DUF2087 domain-containing protein and an antibody Fv: a guided reading of interface mutations

Target, a DUF2087 domain-containing protein from Fusibacter ferrireducens: MQQGIERFLDEEGKLKLWPAKKAVQEQIYAHLAQKFTPGRDYTEHEVNAILASWHTFGDLFLLRRGLIESGWLLRERNGSRYWRNPERNEEQA
Starting binder, an antibody Fv with heavy chain VH and light chain VL: VH: EVQLVESGGGLIQPGGSLRLSCAASGLTLDDKILHWVRQAPGKGLEWVSVLLPMDLAFYADSVKGRFTISRNNSKNTLYLQMNSLRAEDTAIYYCARTLHFTIGSWGQGTLVTVSS VL: DIQMTQSPSSVSASVGDRVTITCRASQGINNNLAWYQQKPGKAPQLLIYAASKLQSGVPPRFSGSGSGTDFTLTITSLQPEDFASYYCQQNMNIASLTFGGGTKVEIK

Predicted structure:
Amino acid sequence: MQQGIERFLDEEGKLKLWPAKKAVQEQIYAHLAQKFTPGRDYTEHEVNAILASWHTFGDLFLLRRGLIESGWLLRERNGSRYWRNPERNEEQA
Amino acid sequence: EVQLVESGGGLIQPGGSLRLSCAASGLTLDDKILHWVRQAPGKGLEWVSVLLPMDLAFYADSVKGRFTISRNNSKNTLYLQMNSLRAEDTAIYYCARTLHFTIGSWGQGTLVTVSS
Amino acid sequence: DIQMTQSPSSVSASVGDRVTITCRASQGINNNLAWYQQKPGKAPQLLIYAASKLQSGVPPRFSGSGSGTDFTLTITSLQPEDFASYYCQQNMNIASLTFGGGTKVEIK
């Protein structure tokens, strides 16, 4: 669990609140990215199911878009395939 | 208090089918990450399957194509449908929920014996 | 798949002893490591999550350490209720969890 985001998580580790500060938002994107396996391809349904598993406020579009825009996830332009960005594996080593 | 109670275990011949149930109390299952884990007699723990919200499922290689995890939210019950059973599927089967990003709350298990 | 190698497979110890159990992942898993205790005839129970965080209700004589590939569970004054089997488990990949082979802690 990353420091600085604990107050935004519930007792099950789900993101319950969206922070106002961009620096904290980046920490949350890094945290959510850890729920995706490097080297595995995901459909959009699978991405949505994983995001639904780790947050409570029901804004899948916000989170998915943020993961793409932050560069933690990559996707095909048509949304047919998502994958973890190998250049942003900050917690792999 | 959260309680998970497995049922449906028993003796079955190889090639047979069996459905396990896991009734939950103290929580609703509809938005939970749920697992099946098994333990062969005298052996260690082996993860079997996980069910995520929106019914996304993953399986251990040893059971892919033979086992199906599912839930019925109106009955607050998790299921494991086991087909084409083999002797190596003999185990106590536990259902469990995720807590702190890992398998947290466990049921007490139900025994499945696959034997001719 | 990430393989978890746990050692020793068993240890004989007396009440009051310090017991150390190790777990090694076949690849880096950061802090995505949990420890479970299982008493005979009972379901496993979560002891430690995120490598080092104690689950609610777990006595402070239990501690976990490590990151990456090498992890340790320590019991710092073995009590009679601690004679049990212990398992590590990686949760780096929700689609493929794996357990270590287990360590049985027995009365000497």
């Amino acid at each position: 669990m990353q420091q600085g985001i604990e107050r935004f998580l519930d007792e099950e580790g789900k993101l319950k609140l969206w922070p106002a500060k961009k620096a904290v938002q980046e920490q949350i994107y890094a945290h959510l990215a850890q729920k995706f396996t490097p080297g595995r391809d995901y459909t959009e349904h699978e991405v949505n199911a994983i995001l639904a598993s780790w947050h409570t406020f029901g804004d899948l579009f916000l989170l998915r878009r943020g993961l793409i825009e932050s560069g933690w996830l990559l996707r095909e332009r048509n949304g047919s395939r998502y994958w973890r960005n190998p250049e942003r594996n900050e917690e792999q080593a | 208090e959260v309680q998970l109670v497995e049922s449906g275990g028993g003796l079955i011949q190889p090639g047979g089918s069996l459905r396990l149930s896991c009734a939950a109390s103290g929580l609703t299952l509809d938005d939970k990450i749920l697992h099946w884990v098994r333990q062969a007699p005298g052996k260690g723990l082996e993860w079997v399957s996980v069910l995520l919200p929106m019914d996304l499922a993953f399986y251990a290689d040893s059971v892919k194509g033979r086992f199906t995890i599912s839930r019925n939210n109106s009955k607050n019950t998790l299921y494991l449908q086991m087909n084409s059973l083999r002797a190596e599927d003999t185990a106590i089967y536990y259902c469990a929920r995720t807590l702190h990003f890992t398998i947290g709350s466990w049921g007490q298990g139900t025994l499945v014996t696959v034997s001719s | 798949d990430i393989q978890m190698t746990q050692s020793p497979s068993s240890v004989s110890a007396s009440v009051g002893d310090r017991v150390t159990i190790t777990c090694r992942a076949s690849q880096g898993i950061n802090n995505n490591l949990a420890w479970y205790q299982q008493k005979p005839g009972k379901a496993p129970q979560l002891l430690i999550y995120a490598a080092s965080k104690l689950q609610s209700g777990v006595p402070p004589r239990f501690s976990g350490s490590g990151s990456g590939t090498d992890f340790t569970l320590t019991i710092t004054s073995l009590q009679p209720e601690d004679f049990a089997s212990y398992y590590c488990q990686q949760n780096m990949n929700i689609a493929s969890l794996t357990f270590g082979g287990g360590t049985k802690v027995e009365i000497k």

Binder residues carry the prefix H: or L: for their chain and are numbered sequentially along it; residues without a prefix belong to the target. Structures and outcomes here are all computed by a prediction model, not measured, and may not reflect real binding.

The site joins helical residues, among them H45, E46, A49, S53 and W54, to loops that include E11, E12, G13, K14, T37 and R40. In the starting model, the heavy chain does most of the work. H:I33 and H:P53 lie against the helix around S53, with H:M54 and H:L56 further along it near A49. H:F58 covers R40. H:R97 forms a salt bridge with E12, which H:K32 and H:L99 also touch, while H:F101 sits among G13, H31, K35 and W54. From the light chain, L:N93 hydrogen-bonds to T37. Each trial below starts from the incumbent, the best design so far.

1. Predict the consequence of L:N30Y for target engagement. Probably weaker engagement, so the incumbent stays. L:N30, in CDR-L1, makes only slight contact with E91 and Q92. The model cannot place L:Y30 with any confidence. Perhaps the bulky ring finds no good seat at this edge.

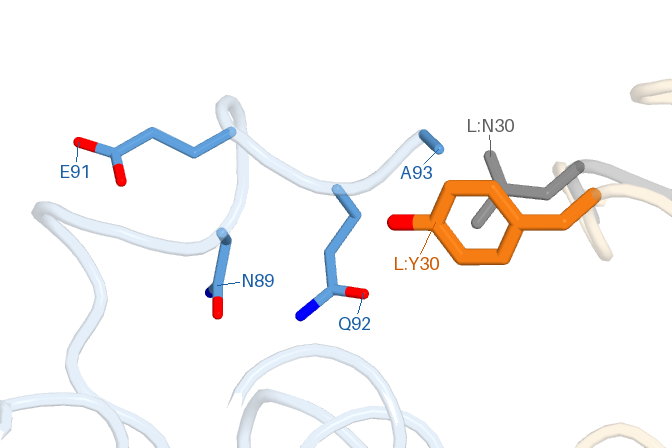
Close-up of L:N30Y with target residues N89, E91, Q92 and A93; the old side chain is gray, the new one orange and the target's residues blue. Dashes in these pictures mark polar contacts in a single prediction; the text follows the consensus of the predictions, so the two can differ.

2. Is binding impaired by H:T98N? No, it is predicted to be preserved, and the incumbent stays. H:T98, in CDR-H3, grazes W54, and H:N98 does the same. Both side chains are small and polar, which may be why the swap matters so little.

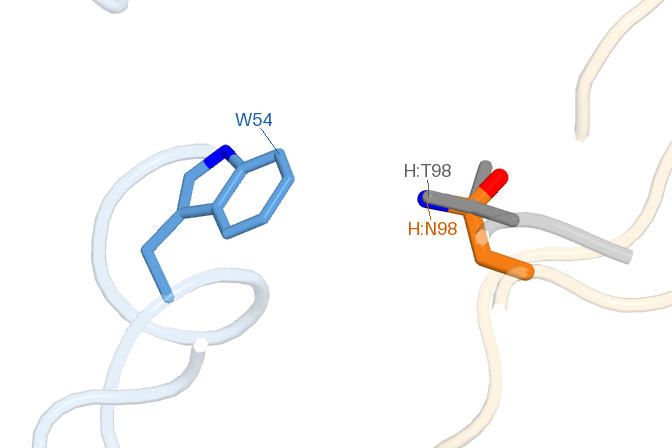
Close-up of H:T98N beside the target's W54.

3. Would you expect L:N93Q to help this binder engage the target? No, predicted engagement seems unaffected, and the incumbent stays. L:N93, in CDR-L3, hydrogen-bonds to T37 and rests against it; L:Q93 keeps only a faint touch. Elsewhere, H:H100 gains a backbone-to-backbone hydrogen bond with E11, and L:N31 settles against M1. Those gains may offset the loss.

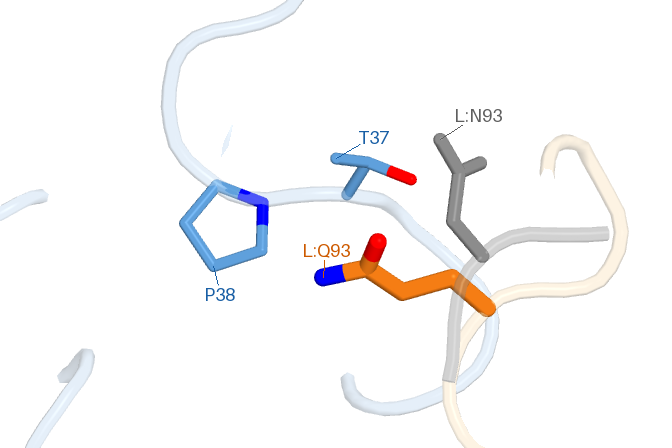
Close-up of L:N93Q with target residues T37 and P38.

4. Tag the H:D31Y/H:L52W variant with one of: better, worse, tie. Worse, by prediction, so the incumbent stays. H:D31, in CDR-H1, gives K14 a backbone hydrogen bond, and H:L52, in CDR-H2, brushes S53. Neither new aromatic side chain is placed reliably. Two large rings may crowd the surface, but the trial cannot say which mutation does the harm.

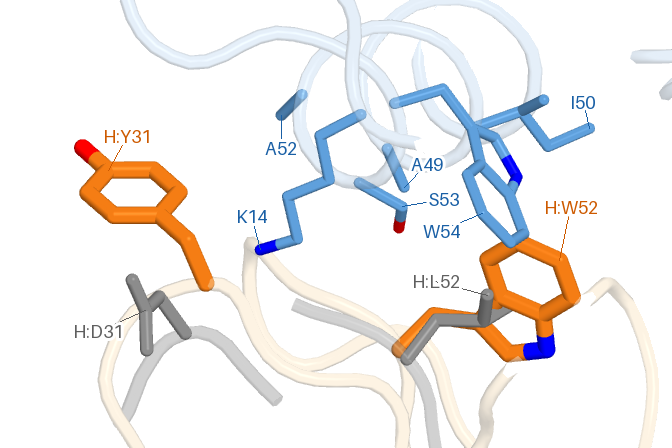
Close-up of H:D31Y/H:L52W with target residues K14, A49, I50, A52, S53 and W54.

5. Would you expect L:N31F to loosen this binder's hold on the target? No, the predicted hold is unchanged, and the incumbent stays. L:N31, in CDR-L1, has just a passing contact with M1, and L:F31 has no lasting contact at all. So slight a touch probably leaves little to lose.

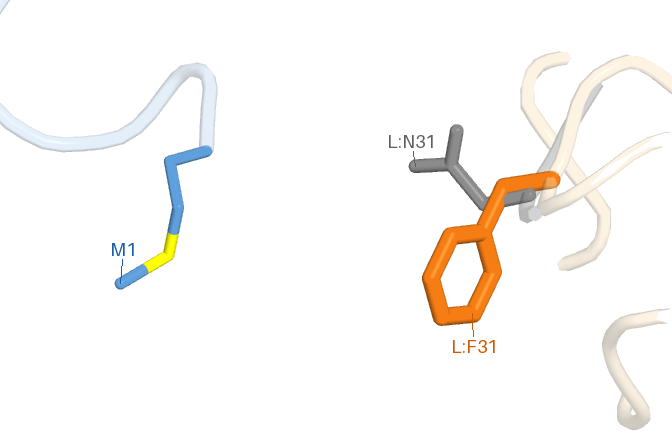
Close-up of L:N31F beside the target's M1.

6. Is H:L56E a neutral change as far as binding goes? No, it is predicted to be detrimental, and the incumbent stays. H:L56, in CDR-H2, lies against E46 and A49. The position of H:E56 is uncertain in the model. The likely problem is charge: an acidic side chain replaces a greasy one beside the target's own acidic E46.

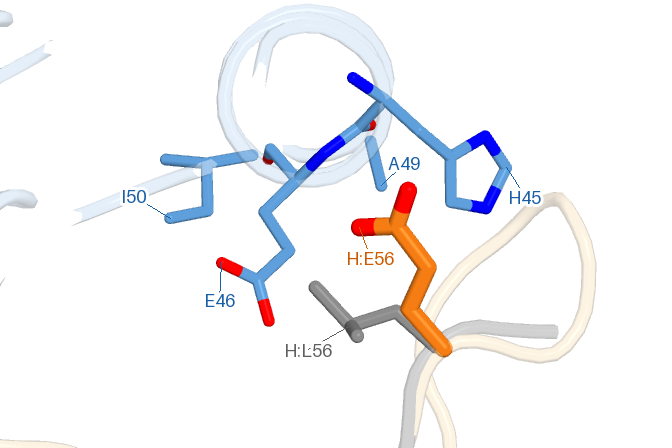
Close-up of H:L56E, laid onto the earlier design's pose, with target residues H45, E46, A49 and I50.

7. Predict the consequence of L:N31T for target engagement. Probably no change, so the incumbent stays. L:T31 grazes M1 much as L:N31 does. H:H100 also gains a backbone-to-backbone hydrogen bond with E11, yet the prediction does not improve. As with phenylalanine here, the identity of this side chain seems to matter little.

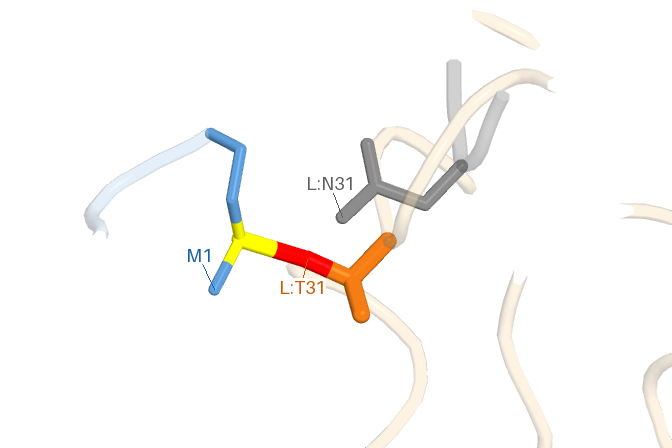
Close-up of L:N31T beside the target's M1.

8. Is binding impaired by H:R97Y? Yes, it is predicted to be impaired, and the incumbent stays. H:R97, in CDR-H3, forms a salt bridge with E12. H:Y97 has no dependable position, and tyrosine carries no positive charge to replace the one removed. Losing that charge pairing is the likeliest reason.

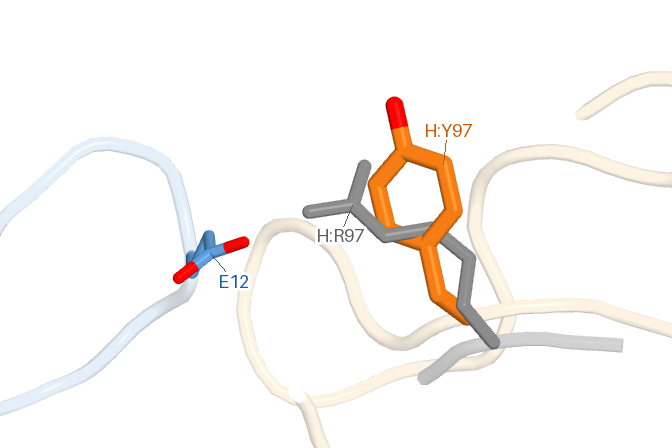
Close-up of H:R97Y beside the target's E12.

9. Would you expect H:F58E/H:L99K to help this binder engage the target? No, it is predicted to hinder engagement, and the incumbent stays. H:F58, in CDR-H2, covers R40, while H:L99, in CDR-H3, lies against E12. Each mutation puts a charge near its opposite, yet the model is unsure where either new side chain goes. Opposite charges alone may not make up for lost hydrophobic surface, and the two effects cannot be separated.

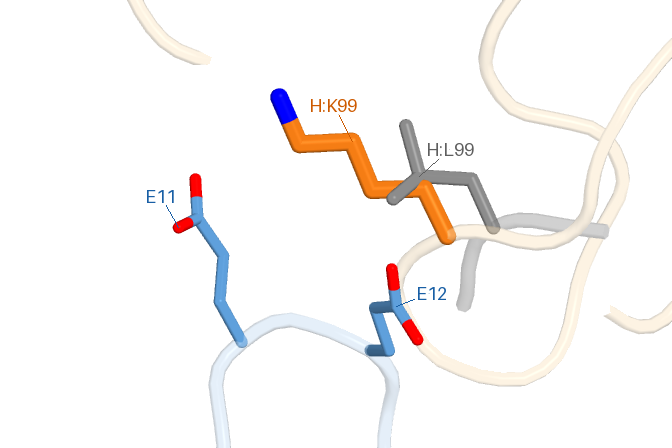
Close-up of H:L99K with target residues E11 and E12.

10. Tag the H:H100Y variant with one of: better, worse, tie. Worse, by prediction, and the incumbent stays. H:H100, in CDR-H3, makes light contact with E11 and E12. The model gives H:Y100 no trustworthy placement. The added bulk may fit poorly in this part of the loop.

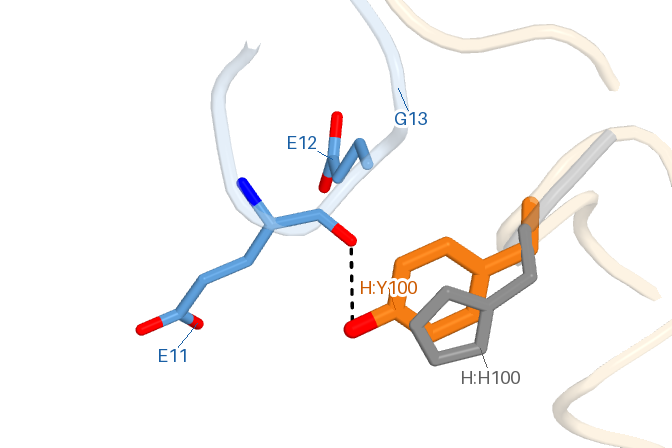
Close-up of H:H100Y with target residues E11, E12 and G13.

11. Would you expect H:F101Q to loosen this binder's hold on the target? No, it is predicted to tighten it, and the variant becomes the incumbent. H:F101, in CDR-H3, rests on G13, H31, K35 and W54. H:Q101 keeps G13 and W54, hydrogen-bonds to K35, and adds a backbone-to-backbone hydrogen bond with E12. Nearby, H:L99 now lies against E11, and H:H100 bonds to E11 backbone to backbone. A polar side chain probably suits charged K35 better than a ring does.

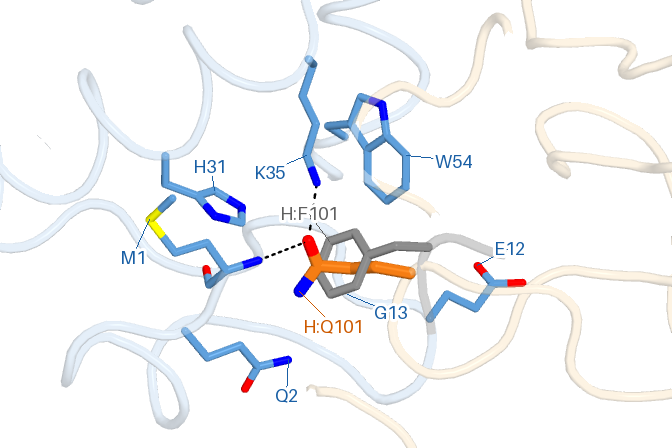
Close-up of H:F101Q with target residues M1, Q2, E12, G13, H31, K35 and W54.

12. Is H:T98N/H:L99N a neutral change as far as binding goes? No, it is predicted to be detrimental, so the incumbent, with H:Q101, stays. H:N98 merely shifts a slight contact from E12 to W54. H:L99 had been lying against E11; H:N99 keeps no stable contact, and the backbone bond between H:H100 and E11 disappears. Since H:T98N alone tied in an earlier background, losing leucine's hydrophobic surface is the likelier cause, though not a proven one.

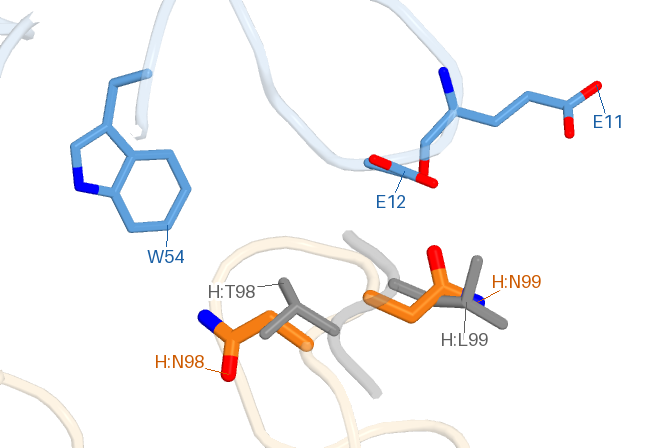
Close-up of H:T98N/H:L99N with target residues E11, E12 and W54.

13. Predict the consequence of H:I33S/H:H100N for target engagement. Probably much weaker engagement, so the incumbent stays. H:I33, in CDR-H1, nestles against S53 and W54, and H:H100 holds E11 through its backbone. Neither replacement is positioned convincingly. Serine offers far less hydrophobic surface to W54, which may contribute, but the large loss belongs to the pair.

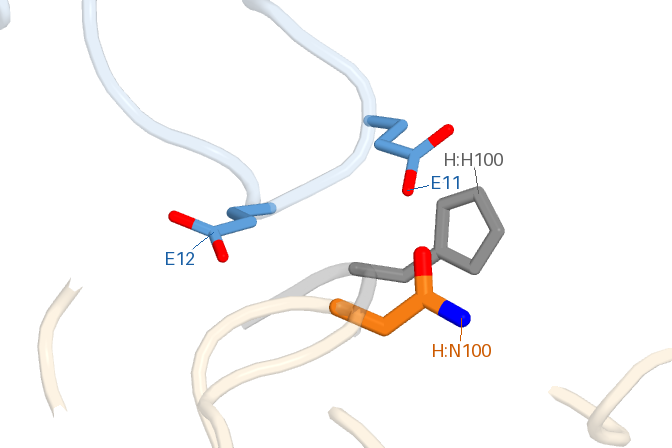
Close-up of H:H100N with target residues E11 and E12.

14. Is binding impaired by H:K32R? Not at all; it is predicted to be enhanced, and the variant becomes the incumbent. H:K32, in CDR-H1, lies against E12. H:R32 does so too and adds a salt bridge. L:N93 stops resting against T37, though its hydrogen bond remains. Arginine's broader charged group may pair more readily with this glutamate.

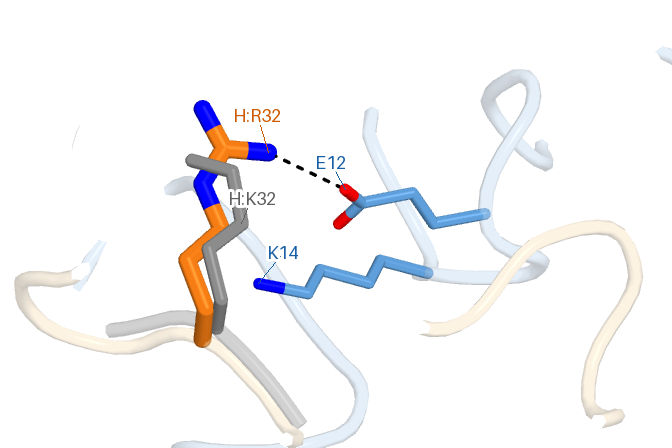
Close-up of H:K32R with target residues E12 and K14.

15. Would you expect L:A95Q to help this binder engage the target? Yes, it is predicted to help, and the variant becomes the incumbent. L:A95, in CDR-L3, has no lasting target contact. The side chain of L:Q95 hydrogen-bonds to the backbone of K35 and to Y42. L:I94 also comes to rest on W54 and H:Q101 on M1, while H:R32 keeps its salt bridge but lies less closely on E12. The longer, polar side chain probably supplies reach that alanine lacks.

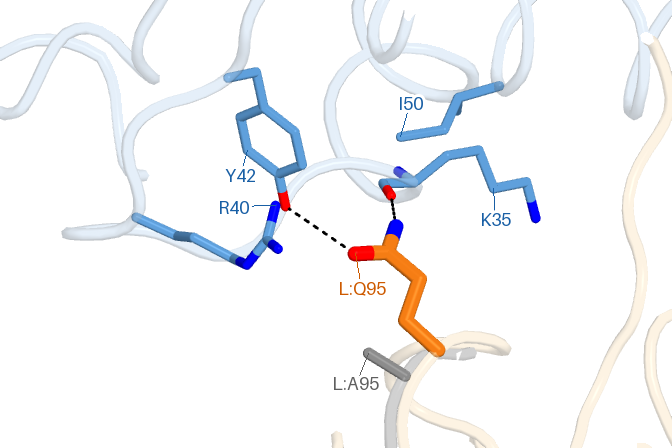
Close-up of L:A95Q with target residues K35, R40, Y42 and I50.

16. Tag the H:T98S/L:N30K variant with one of: better, worse, tie. Worse, by prediction, and the incumbent stays. H:S98 keeps a slight touch on E12 but loses the one on W54. L:K30 exchanges faint contacts with Q34 and A93 for a side-chain hydrogen bond to the backbone of E90, and the side chain of H:H100 bonds to the backbone of E11. These contacts do not explain the decline.

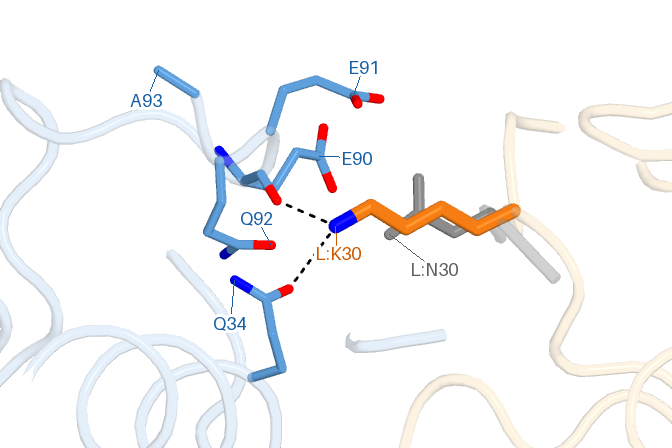
Close-up of L:N30K with target residues Q34, E90, E91, Q92 and A93.

17. Would you expect L:N30Y to loosen this binder's hold on the target? This time, no: the predicted hold is unchanged, and the incumbent stays. The same mutation looked worse against the starting design. Here L:Y30 settles against Q92 in place of asparagine's slight contacts with Q34 and A93, while H:Q101 loses M1. The new contact may simply balance the lost ones.

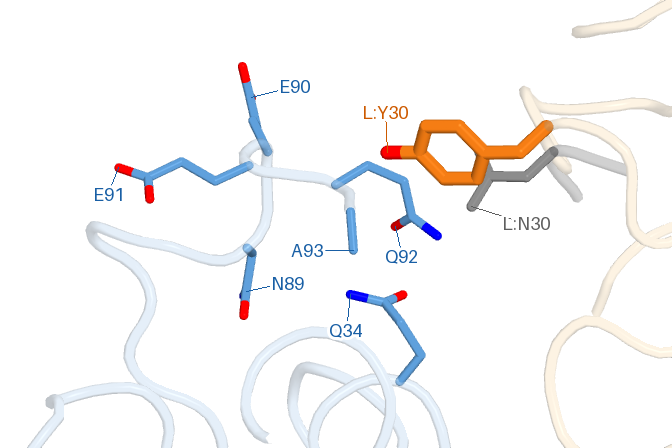
Close-up of L:N30Y with target residues Q34, N89, E90, E91, Q92 and A93.

18. Is H:P53A/L:N93Y a neutral change as far as binding goes? No, it is predicted to be beneficial, and the variant becomes the incumbent. H:A53, in CDR-H2, still covers A52 and S53 and adds a backbone hydrogen bond to S53, which proline, lacking a backbone N-H, is less equipped to make. L:Y93 gives up the hydrogen bond to T37 but lies across T37 and P38. H:L52, H:L56 and H:F58 gain contacts with S53, I50 and R40, while H:Q101 loses M1. The credit is shared.

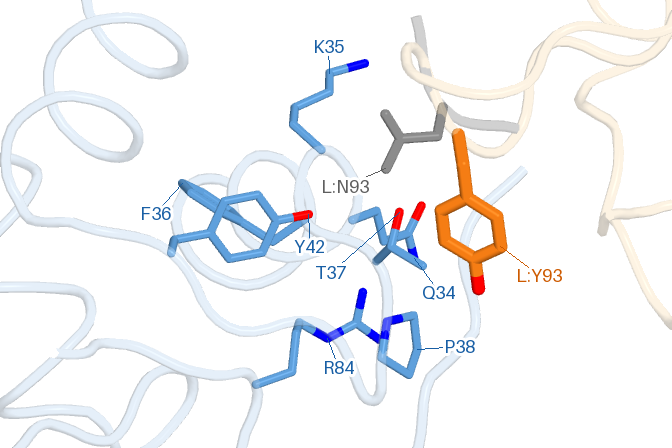
Close-up of L:N93Y with target residues Q34, K35, F36, T37, P38, Y42 and R84.

That last incumbent is the overall best, predicted to be far better than the start. It carries H:K32R, H:P53A, H:F101Q, L:N93Y and L:A95Q.

Final binder: VH: EVQLVESGGGLIQPGGSLRLSCAASGLTLDDRILHWVRQAPGKGLEWVSVLLAMDLAFYADSVKGRFTISRNNSKNTLYLQMNSLRAEDTAIYYCARTLHQTIGSWGQGTLVTVSS VL: DIQMTQSPSSVSASVGDRVTITCRASQGINNNLAWYQQKPGKAPQLLIYAASKLQSGVPPRFSGSGSGTDFTLTITSLQPEDFASYYCQQNMYIQSLTFGGGTKVEIK

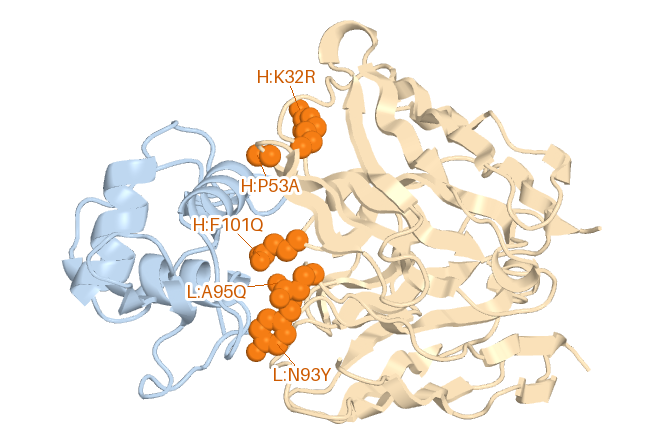
The whole final complex, with the target pale blue, the binder pale orange and the side chains that differ from the start shown as orange spheres.

What does this target want from a binder? The predictions favor positive charge facing E12: arginine at H:32 and H:97, with salt bridges from both. Along the helix from H45 to W54, they favor hydrophobic side chains at H:33, H:54 and H:56, and a small residue at H:53. Acid at H:56 is best avoided; serine at H:33 looks risky, though it was tried only alongside H:H100N.

In CDR-H3, leucine at H:99 and histidine at H:100 are worth keeping, the first judged only from paired mutations. Glutamine at H:101 suits K35 and W54 better than phenylalanine. H:F58 over R40 also looks worth keeping, again on paired evidence.

On the light chain, a long polar side chain at L:95 is favored for reaching Y42. Tyrosine at L:93 is promising beside T37 and P38, but its share of the gain is unresolved. L:30 and L:31 offered no improvement, so effort is better spent elsewhere.